# Side-chain swaps in a nanobody against a DUF1905 domain protein

The nanobody covered a surface of β-strands and adjoining loops on a DUF1905 domain-containing protein from Actinomycetes, where aromatic side chains lay among polar and charged ones. All structures and outcomes were computational predictions, evaluated at the interface rather than measured.

Target sequence: MKVEFESELWVWDARRDETWTFVSLPVEASEEIRDVAGGFRRGFGSLRVRATVGRTSWTTSIFPDSGRNAYVLPVKRAIRTAESLTAGDIATVTVELLDL

Starting nanobody: QVQLQESGGGLVQPGGSLTLSCAASGYTNRILIMGWFRQAPGKENEGVAAINFISDSTTYADSVKGRFTISRDNAKDTVYLRMNSLKPEDTAIYYCASLLMNRVTGIARFYWGQGTQVTVSS

Structure prediction before any mutation:
Amino acid sequence: MKVEFESELWVWDARRDETWTFVSLPVEASEEIRDVAGGFRRGFGSLRVRATVGRTSWTTSIFPDSGRNAYVLPVKRAIRTAESLTAGDIATVTVELLDL
Amino acid sequence: QVQLQESGGGLVQPGGSLTLSCAASGYTNRILIMGWFRQAPGKENEGVAAINFISDSTTYADSVKGRFTISRDNAKDTVYLRMNSLKPEDTAIYYCASLLMNRVTGIARFYWGQGTQVTVSS
Repeated sequence: MKVEFESELWVWDARRDETWTFVSLPVEASEEIRDVAGGFRRGFGSLRVRATVGRTSWTTSIFPDSGRNAYVLPVKRAIRTAESLTAGDIATVTVELLDL
Repeated sequence: QVQLQESGGGLVQPGGSLTLSCAASGYTNRILIMGWFRQAPGKENEGVAAINFISDSTTYADSVKGRFTISRDNAKDTVYLRMNSLKPEDTAIYYCASLLMNRVTGIARFYWGQGTQVTVSS
């Protein structure tokens, strides 16, 4: 399964001043992924994916956030630097599921 | 790495209540989700409740919704499962579990606790 979408980068300020940057998958795509992936039972619904932004691809995990009714995707610093992205920017993201 | 230690299991009568706790130690600032799974004898493992550390949103299995409440202590890396209106069908080993993200790779890893027995019997 492979999905392409646009999403805004947002920041989560984890404990001890660690910060994480994410994008959210669309709600509709997230519903499709839950139907395929077996949901909550395995790894709280986390999945390994290949993500692509601009010219950069990498392997990471997505995981559910029920408060957003969607999966969220971490966008690590190396990717943000390579693609000149910061929080608040909108990126075109492709996600391909690797775990099924 | 993270270590998970459950406590609070035991024997209780139908209609009773228990509260389970799970203390996490180690690289706890990388925890994304914590929650509870259970396995009854002869049955498959099932998710019970989870709390997402990003949004504090919660997820429950349909079988426990309205009876169980998951919460966390903001000052500690501890989650609680308050179980009310317990039924014989809730008898199981309850496992704390956590999802951690490797900050460098972005790959999530799943960690289990040792489990604590909950028995609901008259």

Residues were numbered sequentially along each chain, not by an antibody scheme. Every swap was in the nanobody, and each candidate was built from and compared with the parent sequence, the best design up to that point.

Candidate 1. Asn29→Tyr + Thr59→Asp + Thr105→Ser was predicted to bind far more weakly than the parent sequence. In CDR1, Tyr29 lost asparagine's hydrogen bond to target Glu18 and found no steady partner. In CDR2, Asp59 stayed against target Phe40 but lost the bond to target Ser66. Ser105 in CDR3 gained a backbone bond to target Lys76, which apparently did not compensate.

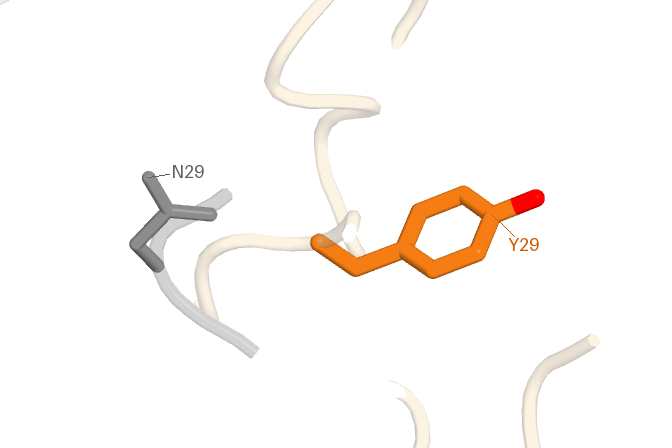
Asn29→Tyr, with the old binder overlaid on the new pose and no target residue near enough to draw; close-ups show old side chains gray, new ones orange and target residues blue. These views use one predicted model apiece and draw its polar contacts as dashes; the text counts only contacts that most of the models share.

Candidate 2. Gly35→Val + Ser55→Asn + Ser57→Tyr was computed to destabilize the complex severely. The two CDR2 serines had hydrogen-bonded to the target loop from Asp65 to Gly67, while Gly35 in CDR1 only grazed target Phe44. The larger side chains may not have fitted, but no reliable pose emerged to show this.

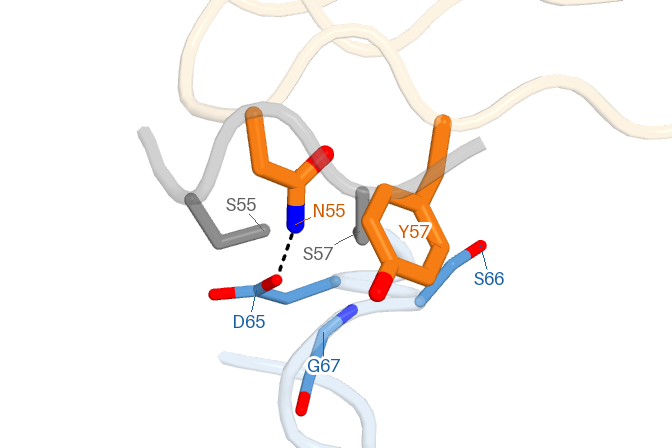
Ser57→Tyr and Ser55→Asn with target Asp65, Ser66 and Gly67.

Candidate 3. Phe53→Ser + Ser55→Asp gave a far worse predicted interface. In CDR2, Ser53 still touched target Trp12, though with much less surface than a phenyl ring. Asp55 replaced a hydrogen bond to target Asp65 with a like charge nearby, and binder Ser57 also lost its bond to that residue.

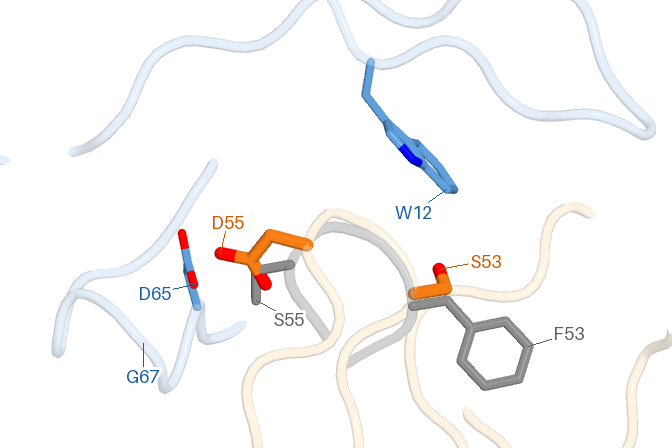
Ser55→Asp and Phe53→Ser with target Trp12, Asp65 and Gly67.

Candidate 4. Phe53→Ser alone was predicted to bind more weakly. Contact with target Trp12 persisted, so the cost may have come from reduced aromatic packing. The smaller loss than in candidate 3 suggested that Asp55 had added a penalty there.

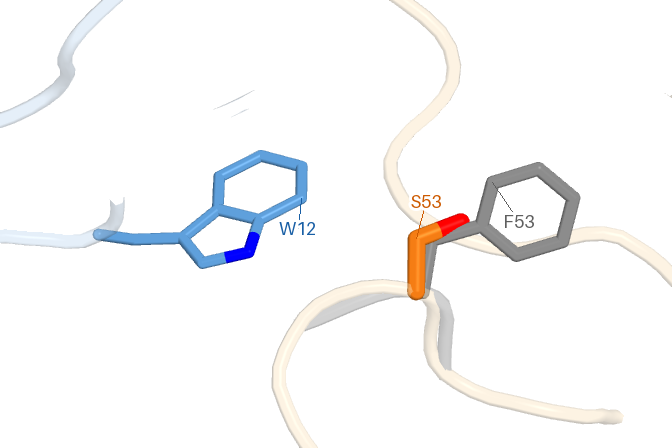
Phe53→Ser with target Trp12.

Candidate 5. Val104→Thr left the modelled stability of the complex about unchanged. This CDR3 position went from brushing target Lys76 to bonding with it through the backbone, while binder Arg103 came near the like charge of target Arg77. The parent sequence was retained.

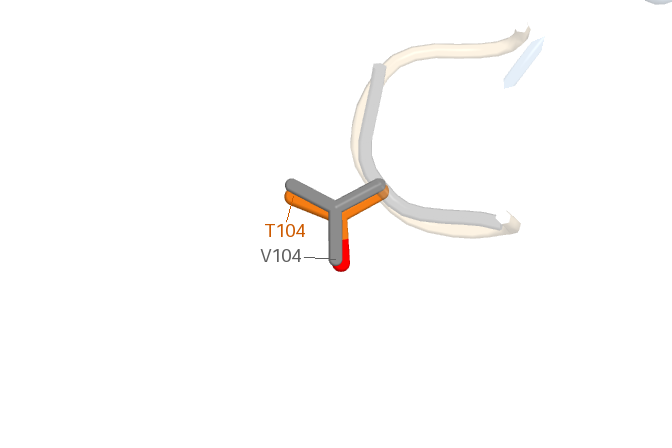
Val104→Thr, with no target residue near enough to draw.

Candidate 6. Ser55→Asp + Val104→Thr + Phe110→Glu had a better predicted interface and became the parent sequence. In CDR3, Glu110 preserved phenylalanine's packing against target Gly43 and Phe44 and added a hydrogen bond to the Phe44 backbone. Asp55 again sat near target Asp65, and Thr104 made little contact. Glu110 was a plausible source of the gain, but was not tested alone.

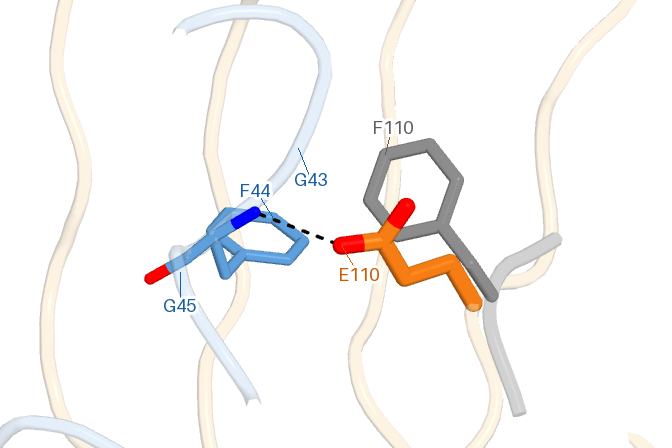
Phe110→Glu with target Gly43, Phe44 and Gly45.

Candidate 7. Ile54→Phe was expected to bind more weakly than the new parent sequence. The CDR2 isoleucine had nestled among target Trp10, Trp12, Phe22 and Phe63. The ring left Trp10 and reached target Asp65 and Val72, while the bonds from binder Asn52 to the target Pro64 backbone and binder Ser57 to target Asp65 disappeared. Its bulk may have disturbed the loop's fit.

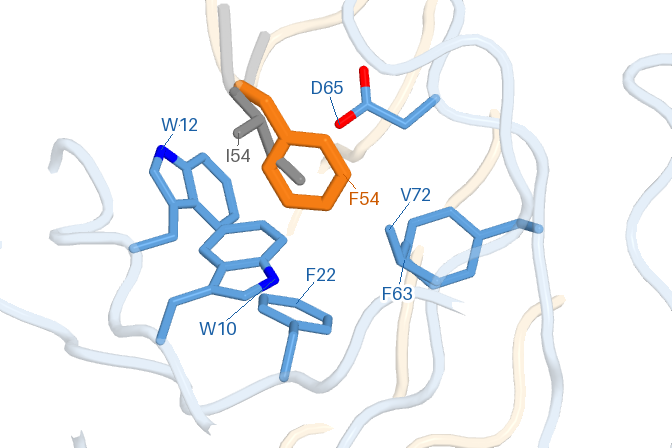
Ile54→Phe with target Trp10, Trp12, Phe22, Phe63, Asp65 and Val72.

Candidate 8. Met34→Tyr + Glu110→Asp made little difference to the computed stability and was not kept. Either side chain at CDR1 position 34 only skimmed target Phe44. The shorter Asp110 stopped packing against Phe44 but kept the charge, the bond to its backbone and the contact with target Gly43.

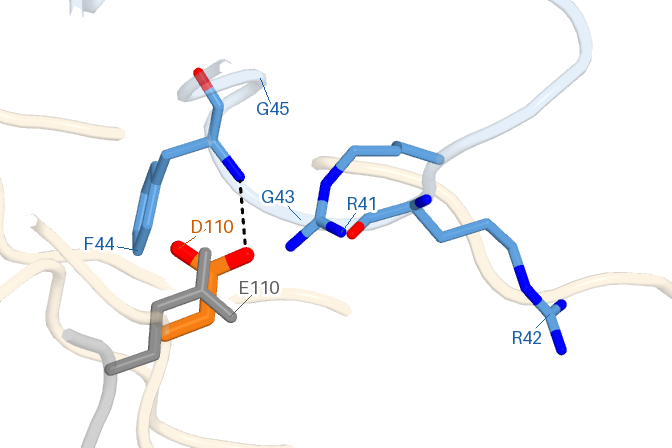
Glu110→Asp with target Arg41, Arg42, Gly43, Phe44 and Gly45.

Candidate 9. Phe53→Ser + Ser98→Ala improved the predicted interface, and both swaps were carried forward. Ser53 remained against target Trp12, and Ala98 in CDR3, like serine, hardly met target Phe44. Binder Ile33 gained packing on target Pro64, but the contacts did not clearly explain the result. Since Ser53 had been unfavorable earlier, either Ala98 or the changed parent sequence may have mattered.

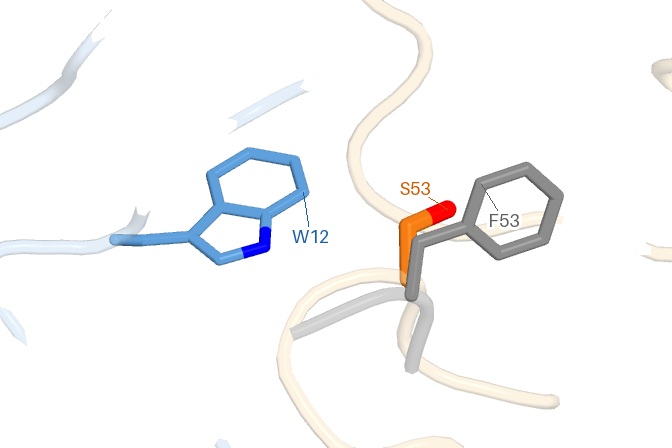
Phe53→Ser with target Trp12.

Candidate 10. Arg30→Ile was predicted to bind more tightly and became the parent sequence. The CDR1 arginine had lain against target Trp12, Ala14 and Trp20 and formed a salt bridge with target Glu18. Isoleucine kept only the two tryptophans. A compact hydrophobic group apparently suited these rings better than a long, charged one, even at the cost of the salt bridge.

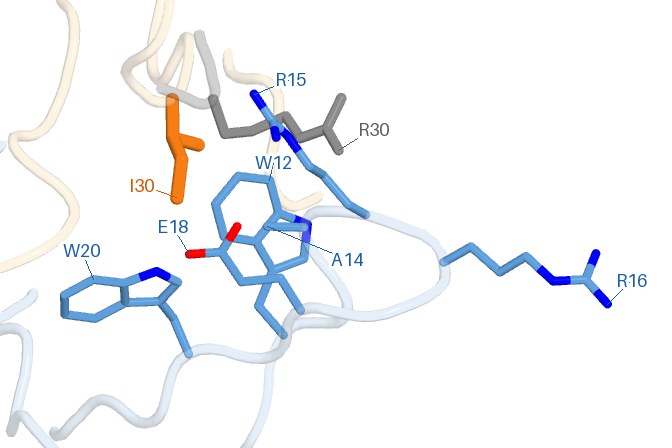
Arg30→Ile with target Trp12, Ala14, Arg15, Arg16, Glu18 and Trp20.

Candidate 11. Gly35→Leu + Arg103→Leu greatly destabilized the modelled complex. In CDR3, Leu103 forfeited arginine's salt bridge with target Glu18 and made little contact in return. Leu35 reached target Phe40 and Phe44, but binder Phe37 and Ala50 lost their packing on Phe44. Crowding, the missing charge or both could have been responsible.

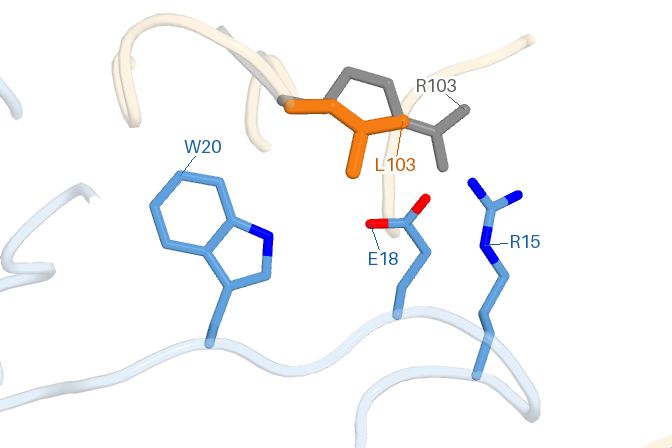
Arg103→Leu with target Arg15, Glu18 and Trp20.

Candidate 12. Ile54→Pro had a worse computed interface than the parent sequence. Proline retained target Trp12 but lost Trp10, Phe22 and Phe63, and binder Asn52 no longer bonded to the target Pro64 backbone. The short, constrained ring probably left the aromatic pocket underfilled.

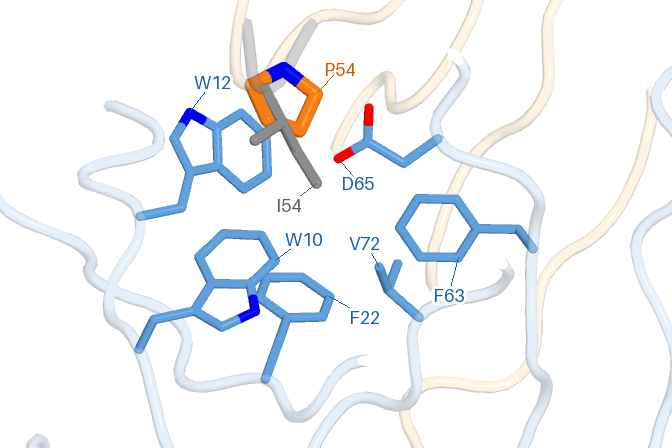
Ile54→Pro with target Trp10, Trp12, Phe22, Phe63, Asp65 and Val72.

Candidate 13. Glu110→Asn was predicted to weaken binding. Asparagine hydrogen-bonded to the backbone of target Arg42 and Phe44 but lost the packing on Gly43 and Phe44. Given that the similarly sized aspartate had been tolerated, negative charge may have helped beside this arginine-bearing loop, although position 110 showed no salt bridge.

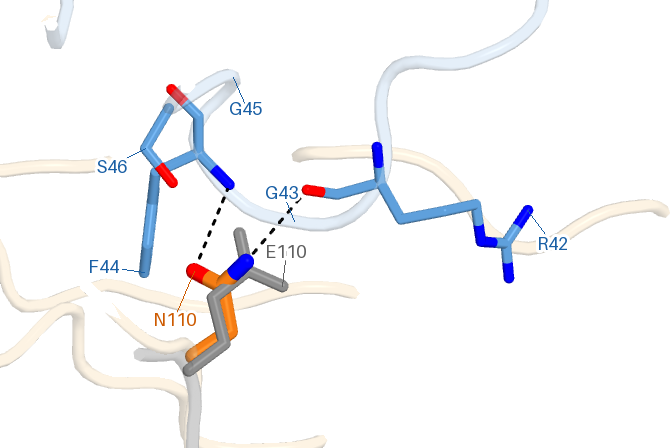
Glu110→Asn with target Arg42, Gly43, Phe44, Gly45 and Ser46.

Candidate 14. Ala108→Trp was computed to destabilize the complex severely. This CDR3 position exchanged its backbone bond to target Ser61 for packing on target Phe63. Binder Ile54, Leu99 and Met101 lost contact with target Phe63, Ser46 and Pro74, respectively, suggesting that the large indole displaced its neighbors.

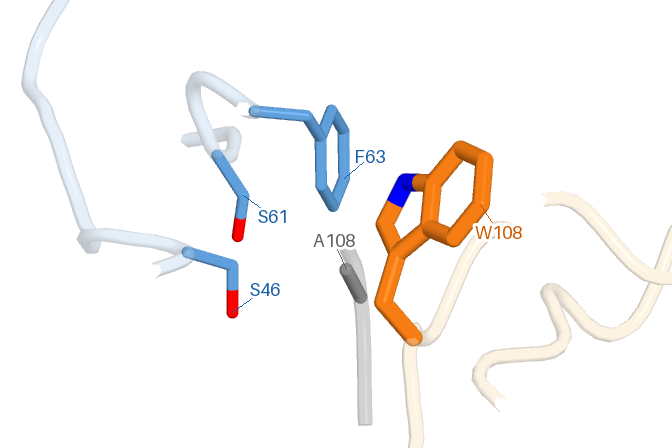
Ala108→Trp with target Ser46, Ser61 and Phe63.

Candidate 15. Ile30→Thr + Ile54→Tyr + Gly106→Ala gave a worse predicted interface. Thr30 hydrogen-bonded to target Glu18 but left Trp20. Tyr54 bonded to the target Pro64 backbone but left Trp10 and Phe22. In CDR3, Ala106 kept its backbone bond to target Thr60 and added packing on Trp20 and Pro74. The new contacts apparently did not repay the lost ones, though no single swap could be blamed.

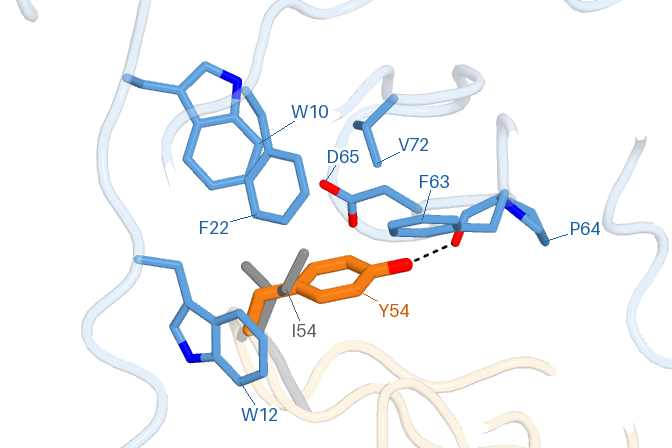
Ile54→Tyr with target Trp10, Trp12, Phe22, Phe63, Pro64, Asp65 and Val72.

Candidate 16. Ile54→Ala + Ala97→Ile was expected to bind far more weakly. Within the target's aromatic pocket, Ala54 reached only Trp12, and neighboring CDR2 bonds to target Pro64 and Asp65 were lost. Ile97 in CDR3 rested on target Phe44, as alanine had. An underfilled pocket was a plausible contributor, but the extra bulk at position 97 could also have mattered.

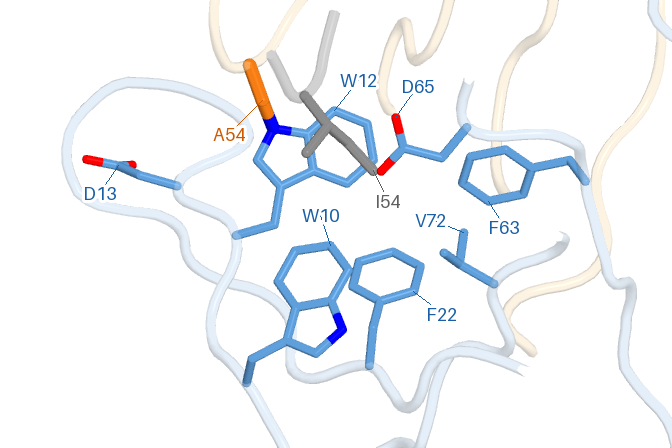
Ile54→Ala with target Trp10, Trp12, Asp13, Phe22, Phe63, Asp65 and Val72.

Candidate 17. Ser53→Ala + Ser57→Gly + Ala97→Phe greatly destabilized the predicted complex. Ala53 stayed on target Trp12. Gly57, lacking a hydroxyl, kept only a backbone bond to target Ser66 where serine had also bonded to Asp65 and Gly67. Phe97 shifted from target Phe44 to Phe40, and binder Ile33 and Phe37 lost Phe44 too, which suggested crowding.

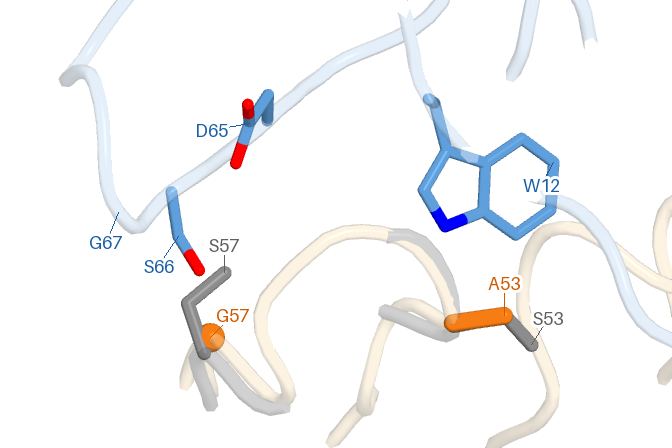
Ser57→Gly and Ser53→Ala with target Trp12, Asp65, Ser66 and Gly67.

Candidate 18. Ile31→Leu + Ser53→Tyr + Ile54→Phe had a worse modelled interface. Position 31 in CDR1 remained marginal to target Trp12, and Tyr53 largely lost serine's contact with it. Phe54 this time reached all of isoleucine's aromatic partners, yet binder Ser57 and Thr58 lost bonds to target Asp65 and Ser66, respectively. As in candidate 7, the ring may have unsettled CDR2.

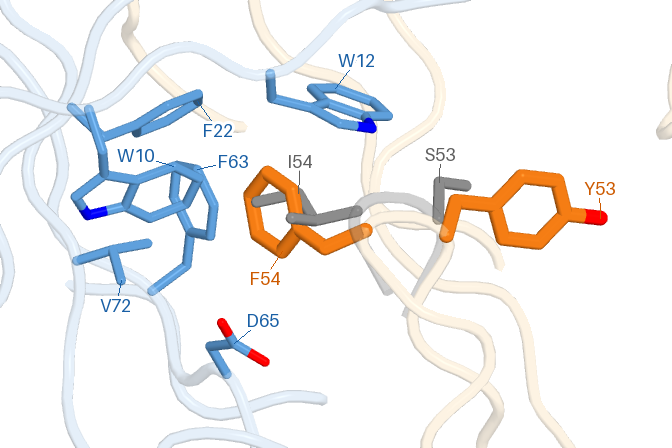
Ile54→Phe and Ser53→Tyr with target Trp10, Trp12, Phe22, Phe63, Asp65 and Val72.

The best design overall was candidate 10, which carried Arg30→Ile + Phe53→Ser + Ser55→Asp + Ser98→Ala + Val104→Thr + Phe110→Glu. Its interface was modelled with confidence and predicted to be far better than that of the starting nanobody.

Final nanobody: QVQLQESGGGLVQPGGSLTLSCAASGYTNIILIMGWFRQAPGKENEGVAAINSIDDSTTYADSVKGRFTISRDNAKDTVYLRMNSLKPEDTAIYYCAALLMNRTTGIAREYWGQGTQVTVSS

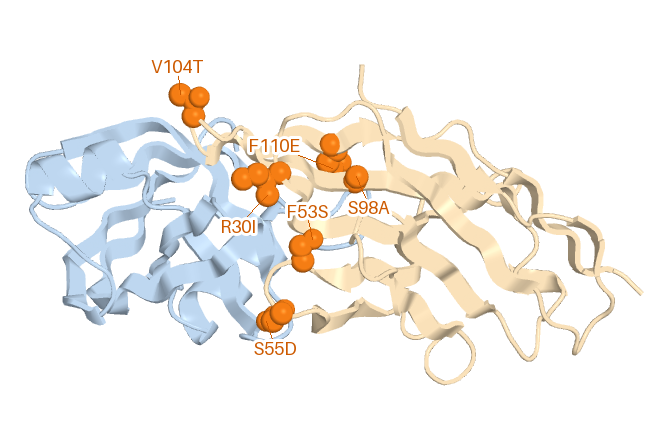
The final complex, with the target pale blue, the binder pale orange and side chains that differ from the start as orange spheres.

Overall, the predictions favored medium-sized hydrophobic side chains against the target's aromatic surface: binder Ile30 on target Trp12 and Trp20, and binder Ile54 among target Trp10, Trp12, Phe22 and Phe63. Every candidate with a smaller or aromatic residue at position 54 fared worse. Around target Phe44, they favored an acidic side chain at binder position 110 that could bond to the loop backbone, with the packing of binder Ile33, Phe37, Ala50 and Leu99 left intact.

The preferred designs also retained binder Ser57 against target Asp65 to Gly67, binder Arg103 paired with target Glu18, and CDR3 backbone bonds to target Thr60 and Ser61. Ser53 and Asp55 succeeded only in combinations, so neither could be recommended alone. The predictions disfavored bulk at binder position 108 and probably at 35 and 97, although those two were changed only alongside other swaps. At all three, new packing came with the loss of neighboring contacts.